Shaping a minibinder against a BUB1 N-terminal domain

This site on a BUB1 N-terminal domain-containing protein from Percomorphaceae poses a mixed chemical problem. Its helices present greasy side chains, while neighbouring loops add polar groups and exposed backbone. A binder has to cover the former without stranding the latter away from water or a hydrogen-bond partner.

Target sequence: ISYQDPIALFSHVFSKGVGTRTAAFYMAWAQQFEQKSMNEQADVVYQKALENQAQPTDAVLHHYRLEEVSQTSAKADQCAPSPPITTKI

Starting minibinder, 89 residues: SSSKEIIEEIIKKFEKIAEKYPGELPKLPKLLSLLKKFKKNPSKAEALFSKFGGPNVLLKLAKIAQEIKDPKEIFEFIDIFIDILEKNN

Structure prediction before any mutation:
């Protein structure tokens, strides 16, 4: 297994079921995509964090809100349904 | 920070994990032994870090391990870390 790409390392760790409930794991993984301006892939990682109920949830939602602001003007004008950010209420 | 200081920080993070889960992480002594070998060999440590674009990815993964609540996940994480170190020893 080659680890010359940090993204491949995070993917491998995820595939082993490691860190899937830990918010810090997903934020670090998404950051690798963000550093390369691959924001759609970062968004997928944040969605995985929410789907797996990664803790602490507030950290995930805070980081995801910052990513949404940098990518889009407002989530309310998106045509596809997005999961609501429950802690925002 | 030098390669030695970063490896020392990784060692300290795993030593704290060992205190939290006494007797639950049988491969942790092997991981610590490998890390100490890299600490003593700066050129191998630098080569290891260069495979991940620098030292921060491995340090961040060690920090994430401290936040994992399930020792079974930490066990698998230790296996992954050992594999990385053995392939670069």
């Amino acid at each position: 297994i080659s680890y010359q790409d940090p993204i491949a390392l995070f993917s491998h760790v995820f595939s082993k079921g490691v860190g899937t409930r830990t918010a810090a794991f997903y934020m670090a993984w998404a950051q690798q995509f963000e550093q390369k301006s691959m924001n759609e892939q970062a968004d997928v990682v944040y969605q995985k964090a929410l789907e797996n109920q990664a803790q602490p949830t507030d950290a995930v939602l805070h980081h995801y809100r910052l990513e949404e602001v940098s990518q889009t003007s407002a989530k309310a004008d998106q045509c596809a349904p997005s999961p609501p950010i429950t802690t925002k209420i | 920070s030098s390669s030695k200081e970063i490896i020392e920080e990784i060692i300290k993070k795993f030593e704290k994990i060992a205190e939290k889960y006494p007797g639950e992480l049988p491969k942790l002594p092997k991981l610590l032994s490998l890390l100490k070998k890299f600490k003593k060999n700066p050129s191998k440590a630098e080569a290891l870090f260069s495979k991940f674009g620098g030292p921060n990815v491995l340090l961040k993964l060690a920090k994430i391990a401290q936040e994992i609540k399930d020792p079974k996940e930490i066990f698998e994480f230790i296996d992954i870390f050992i594999d990385i170190l053995e392939k670069n020893n």

All structures and changes in binding here are predictions, not measurements. Each substitution is made in the binder's parent sequence, meaning the best design so far, and is judged against it.

1. Binder N56, in helix 4, has no steady contact with the target. Could N56G give a tighter hold? No, the predicted hold stays similar. Glycine makes no steady contact either, which suggests that this side chain adds little to binding. The parent sequence keeps N56.

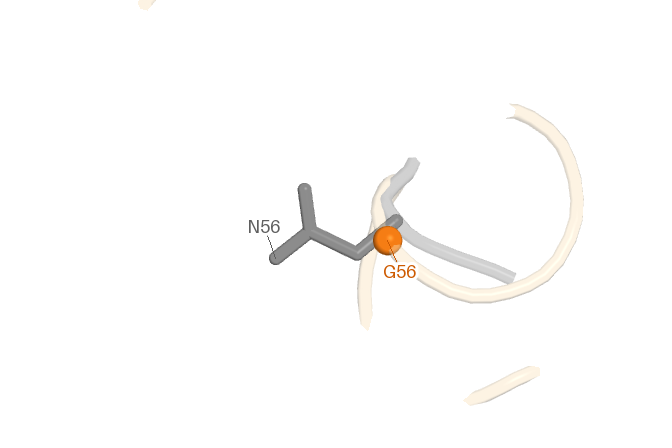
N56G, with the old side chain gray and the new residue orange; target residues, blue in the close-ups, are too distant to be drawn here. Each close-up shows one of several predicted models, with close polar atoms joined by dashes; the text goes by what most predictions agree on, which may be fewer bonds.

2. Binder K60, in helix 4, rests against target A28 and hydrogen-bonds to target Q31. Does K60D leave binding better or worse? Better, by prediction, and D60 enters the parent sequence. Aspartate still meets target A28 but loses the hydrogen bond, and binder L61 parts from target L9. These losses do not explain the gain; perhaps a shorter or acidic side chain suits this spot.

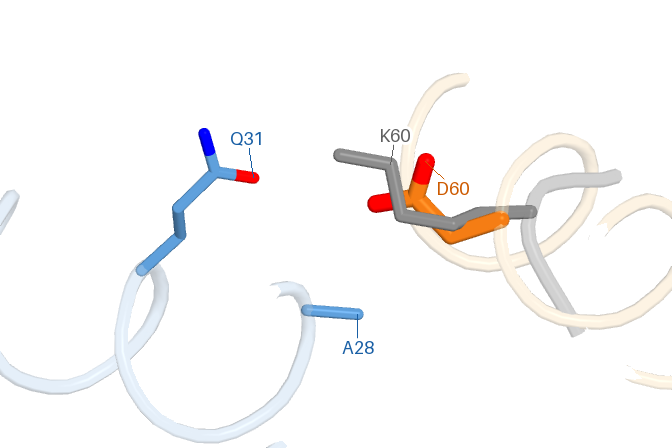
K60D beside target A28 and Q31.

3. Binder F52, in helix 3, lies against target Y3 and L9. Would the F52Y variant bind better or worse than the parent sequence? Worse, in the model. Tyrosine keeps both contacts and hydrogen-bonds to the backbone of target Y3, while packing shifts elsewhere. The new bond may not repay the cost of taking a hydroxyl out of water.

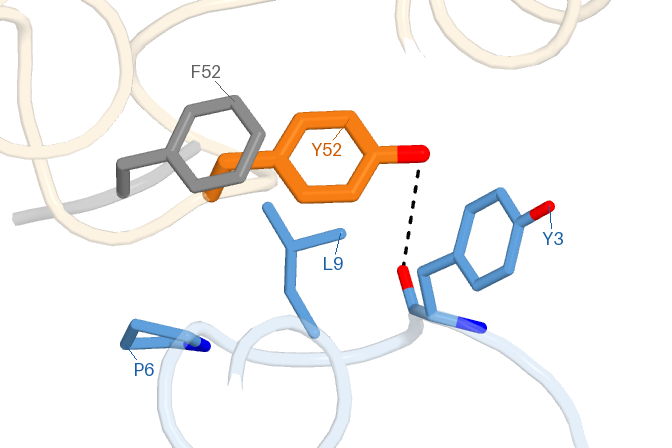
F52Y with target Y3, P6 and L9.

4. Binder E67, in helix 4, only grazes target T22 and A24. Which way does affinity move with E67V? Predicted affinity moves downward. Valine brushes only target T22, though binder L61 regains target L9. With so little direct contact, the cause may be the lost charge or valine's poorer fit to a helix.

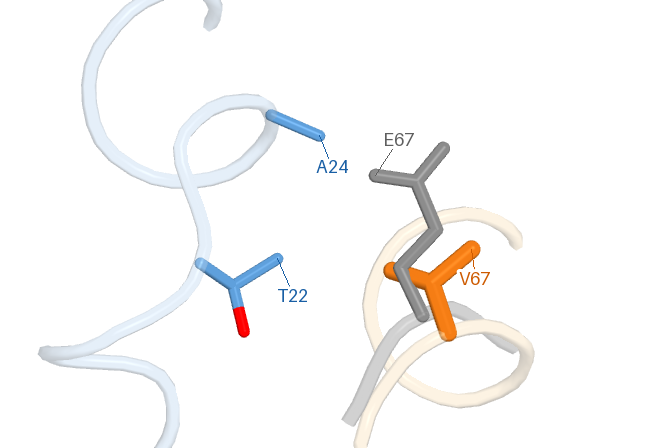
E67V near target T22 and A24.

5. Binder I64, in helix 4, nestles against target A24 and F25. Is the I64W variant a poorer binder than the parent sequence? Yes, it is predicted to be far poorer. No reliable bound arrangement emerges, so its contacts are unknown. The bulky indole probably overfills a space that suits isoleucine.

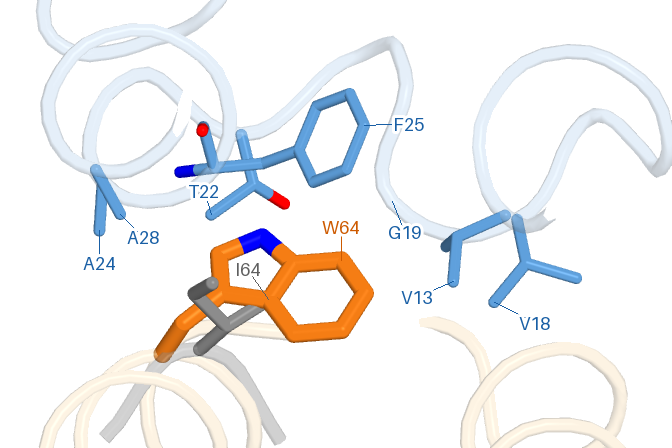
I64W laid onto the parent's pose, amid target residues including A24, F25 and A28.

6. Binder I68, in a loop, covers target G19. Is the I68S variant a stronger binder? No, it is computed to be much weaker, and cannot be placed on the target with confidence. Glycine leaves the target backbone open to close packing, and small, polar serine is probably a poor cover for it.

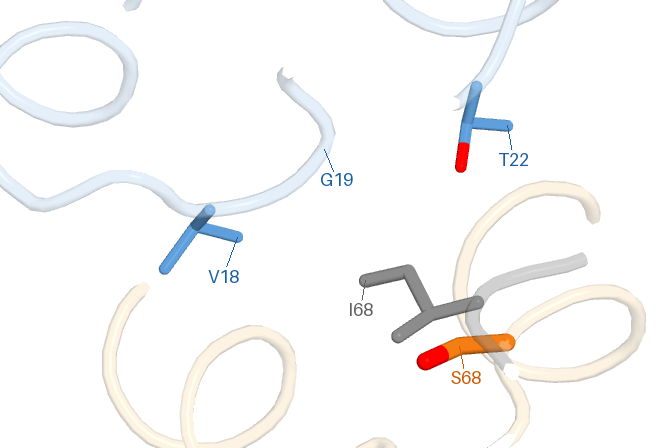
I68S with target V18, G19 and T22.

7. Binder E73, in helix 5, hydrogen-bonds to the backbone of target G19. Could E73T tighten the hold? No, the predicted hold is far looser, and the binding geometry becomes uncertain. Threonine is probably too short to reach the backbone that glutamate engages.

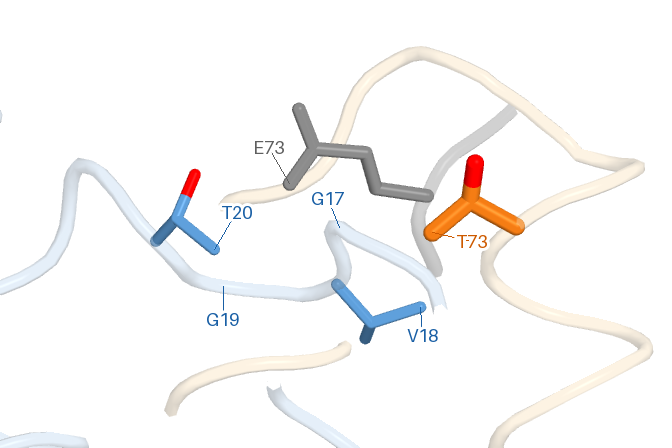
E73T beside target G17, V18, G19 and T20.

8. Binder I80, in helix 5, presses on target V13. Does I80K leave the binder gripping the target better or worse than the parent sequence? Far worse, by prediction, with no dependable picture of the complex. Lysine likely brings a charge onto a nonpolar patch where nothing compensates for burying it.

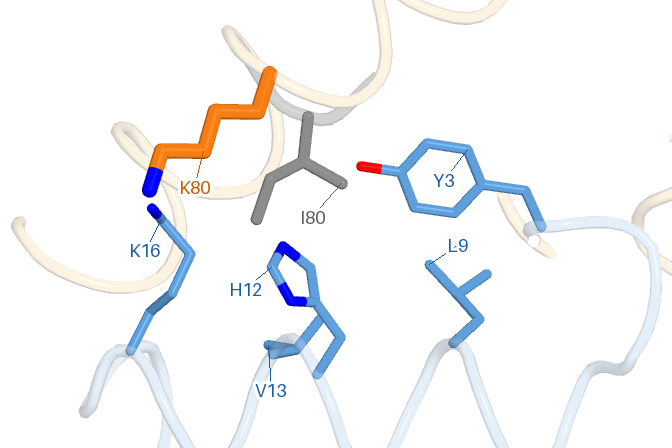
I80K laid onto the parent's pose, near target residues including H12, V13 and K16.

9. The parent sequence still has E73, bonded to the backbone of target G19. Would the E73D variant bind better or worse? It is expected to bind worse. Aspartate loses the hydrogen bond and merely skims target V18. Since the charge is unchanged, reach appears to matter, although that charge may explain why the loss is smaller than with threonine.

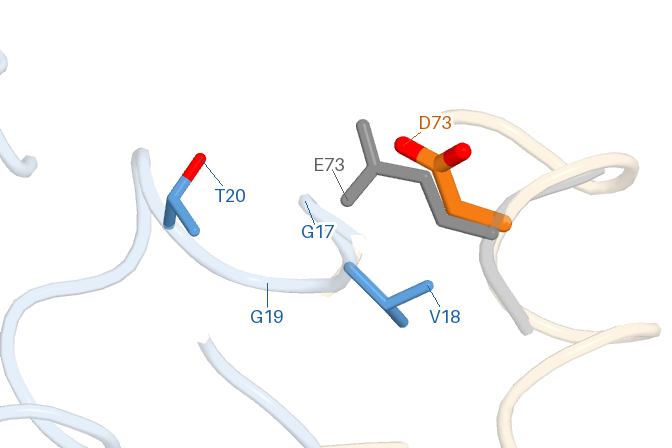
E73D beside target G17, V18, G19 and T20.

10. Binder F77, in helix 5, leans on target V18. In which direction does F77L move affinity? Upward, as modelled, so L77 joins D60 in the parent sequence. Leucine meets both target V13 and V18. Binder L61, E73 and I80 gain packing against target L9, V18 and H12 respectively, while binder D60 leaves target A28. The smaller side chain may let the surrounding surfaces settle closer.

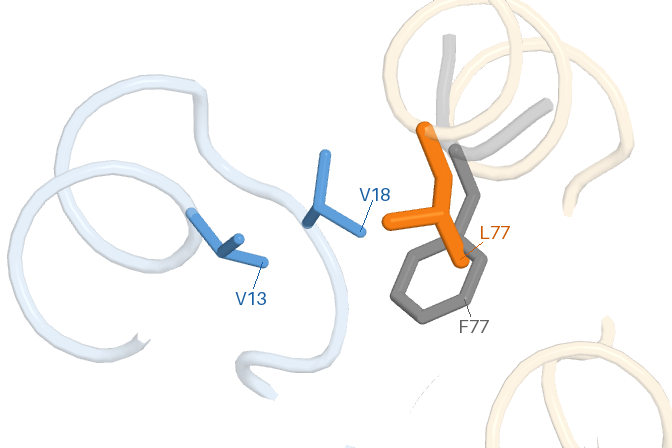
F77L with target V13 and V18.

11. Binder I84, in helix 5, touches target Y3 and L9. Is the I84V variant a poorer binder? No, it is predicted to be equivalent. Valine keeps target Y3 but no longer reaches target L9, so that contact seems dispensable here. I84 stays.

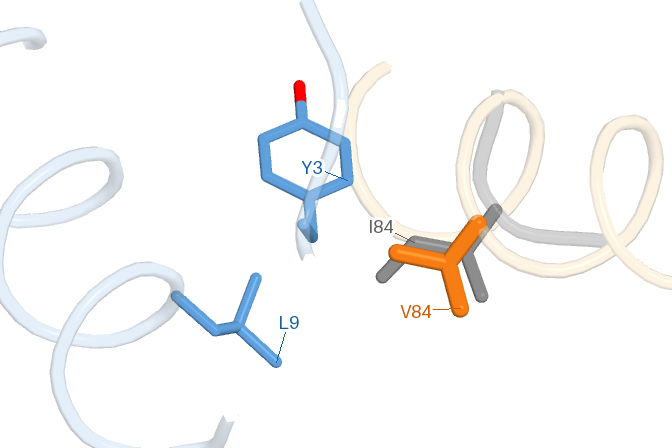
I84V with target Y3 and L9.

12. Binder K13, in helix 1, makes no lasting target contact. Is the K13Y variant a stronger binder? No, it binds about as well in the model and is not kept. Tyrosine also stays clear of the target, which probably explains the result, and a new contact between binder L61 and target F25 brings no evident benefit.

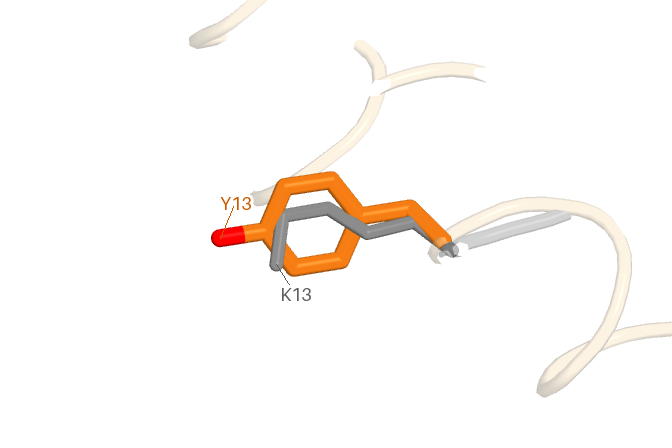
K13Y, with no target residue near enough to draw.

13. Binder F75 lies in helix 5 but does not steadily engage the target. Could F75Q give a firmer hold? No, the computed hold is much the same, and F75 stays. Glutamine finds no target partner either, suggesting that this position lies off the helix's binding face.

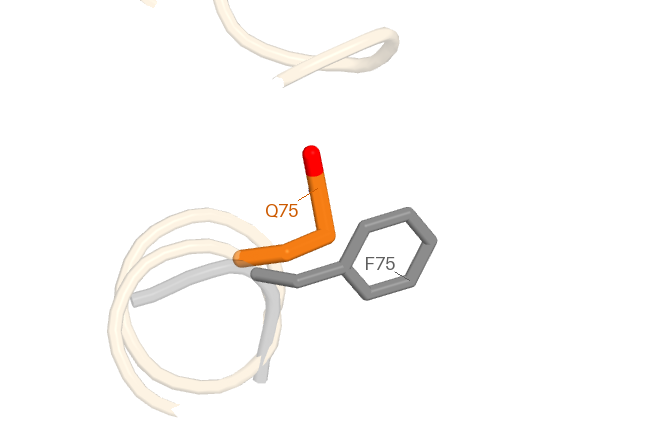
F75Q, with no target residue in drawing range.

14. Binder A47, in helix 3, has no consistent partner on the target. Does A47K leave binding better or worse? Neither; predicted binding is about equal, and A47 stays. Lysine adds no steady contact. Binder L61 gains target F25, and binder D83 loses its hydrogen bond to target Y3, changes that may be minor or may cancel.

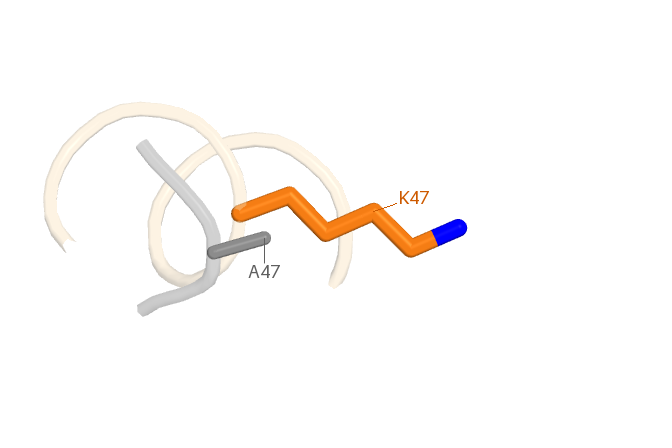
A47K, with no target residue close enough to show.

15. Binder K51, in helix 3, lightly brushes target Q4 and D5. Would the K51I variant bind better or worse than the parent sequence? About the same, by prediction, so K51 stays. Isoleucine skims target Y3 through P6, and binder L61 picks up target F25. The glancing contacts probably bury too little surface to matter.

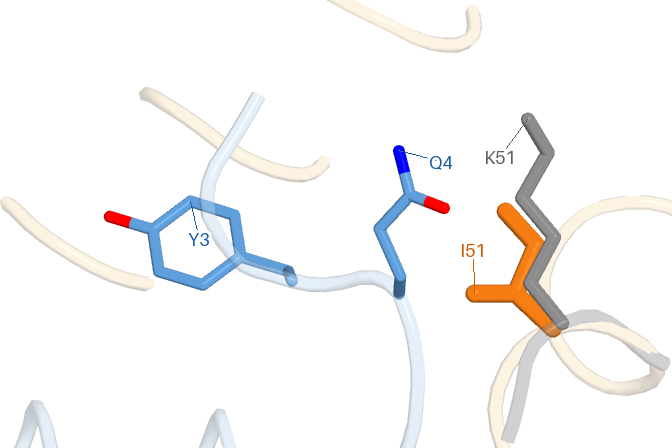
K51I near target Y3 and Q4.

16. Binder E67 still makes faint contact with target T22 and A24. Where does affinity go with E67P? Computed affinity falls. Proline grazes only target T22. Binder I68 and L77 lose target G19 and V13 respectively, although binder L61 and E73 gain contacts. Proline may distort helix 4 and displace the following loop; like valine, it is also uncharged and a poorer helix former than glutamate.

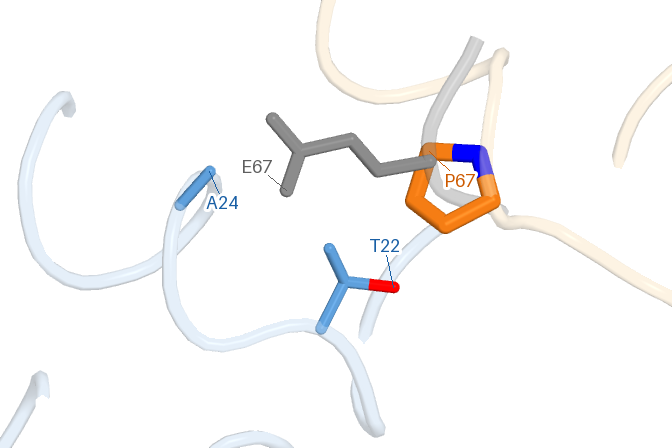
E67P near target T22 and A24.

17. Binder E76, in helix 5, lies against target V18. Is the E76L variant a poorer binder? No, the model rates it an equivalent one, and E76 stays. Leucine keeps the same contact, suggesting that nonpolar packing can serve here without a charge.

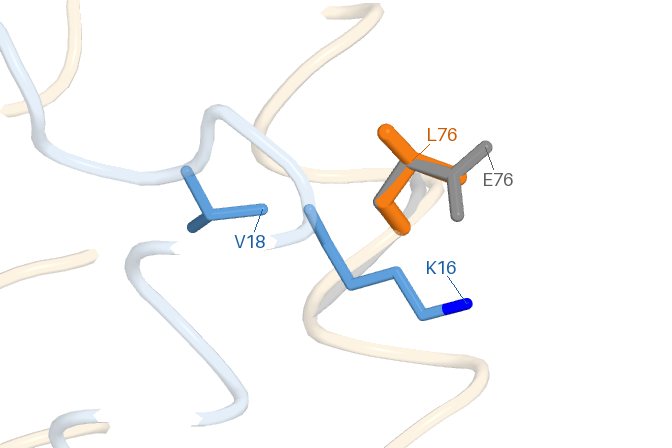
E76L with target K16 and V18.

18. Binder I84 still spans target Y3 and L9. Is the I84Y variant a stronger binder? No, it is predicted to be weaker. Tyrosine keeps target L9 but loses target Y3, and binder D83 loses its hydrogen bond to that residue. The large ring may disturb the fit around target Y3, which the smaller valine still touches.

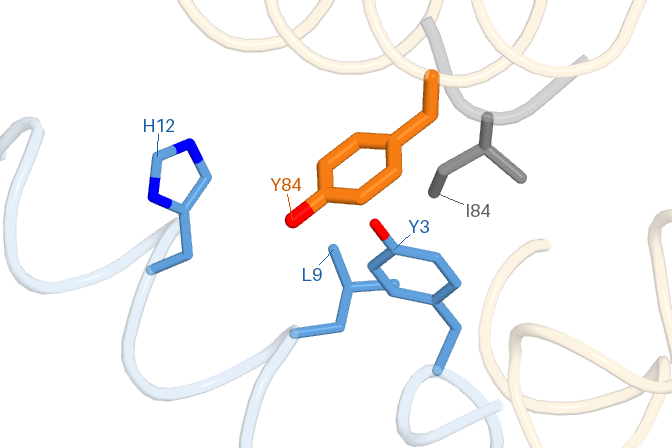
I84Y with target Y3, L9 and H12.

19. Binder E76 still rests on target V18. Could E76Q give a tighter hold? No, the expected hold is far looser, and no trustworthy bound structure emerges. Lost charge alone cannot be the reason, because leucine is tolerated. The contacts leave this result unexplained.

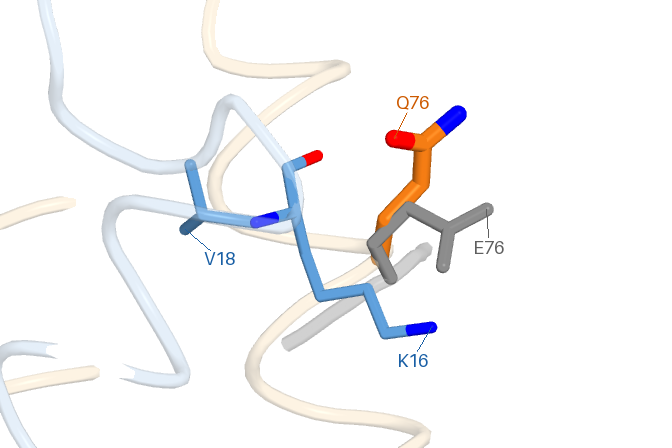
E76Q laid onto the parent's pose, beside target K16 and V18.

The best design overall carries K60D and F77L. It is predicted to bind far better than the starting design, and its interface is modelled with confidence.

Final sequence: SSSKEIIEEIIKKFEKIAEKYPGELPKLPKLLSLLKKFKKNPSKAEALFSKFGGPNVLLDLAKIAQEIKDPKEIFELIDIFIDILEKNN

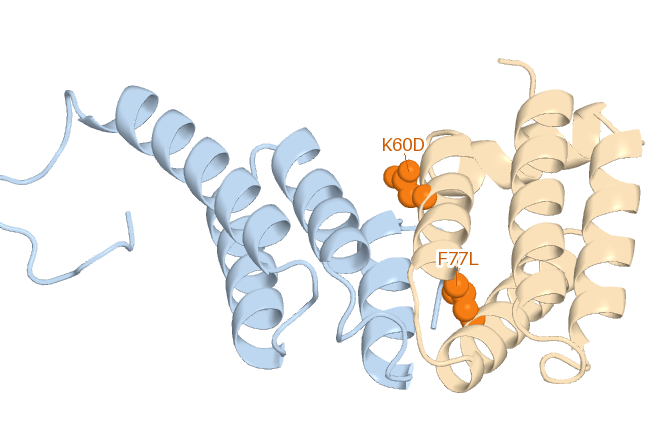
The final complex, with the target pale blue, the binder pale orange and the substituted side chains D60 and L77 as orange spheres.

Against this target, the predictions favor a closely fitted nonpolar face. Binder F52, V57, L61 and I84 cover the patch formed by target Y3, P6, L9 and F10. Binder I64 meets target A24 and F25, binder I68 covers target G19, and binder L77 and I80 together engage target H12, V13 and V18. The preferred binder side chains are phenylalanine at 52, leucine at 77, isoleucine at 64, 68 and 80, and isoleucine or valine at 84.

Among the binder's polar positions, the predictions favor aspartate over lysine at 60, glutamate at 67, and glutamate at 73, where it is long enough to reach the backbone of target G19. Binder D83 adds a hydrogen bond to target Y3, and binder position 76 accepts glutamate or leucine but not glutamine. Substitutions away from the interface make little predicted difference. The changes to avoid in the binder are large rings at 64 or 84, a hydroxyl at 52, serine at 68, lysine at 80, shorter side chains at 73, and valine or proline at 67.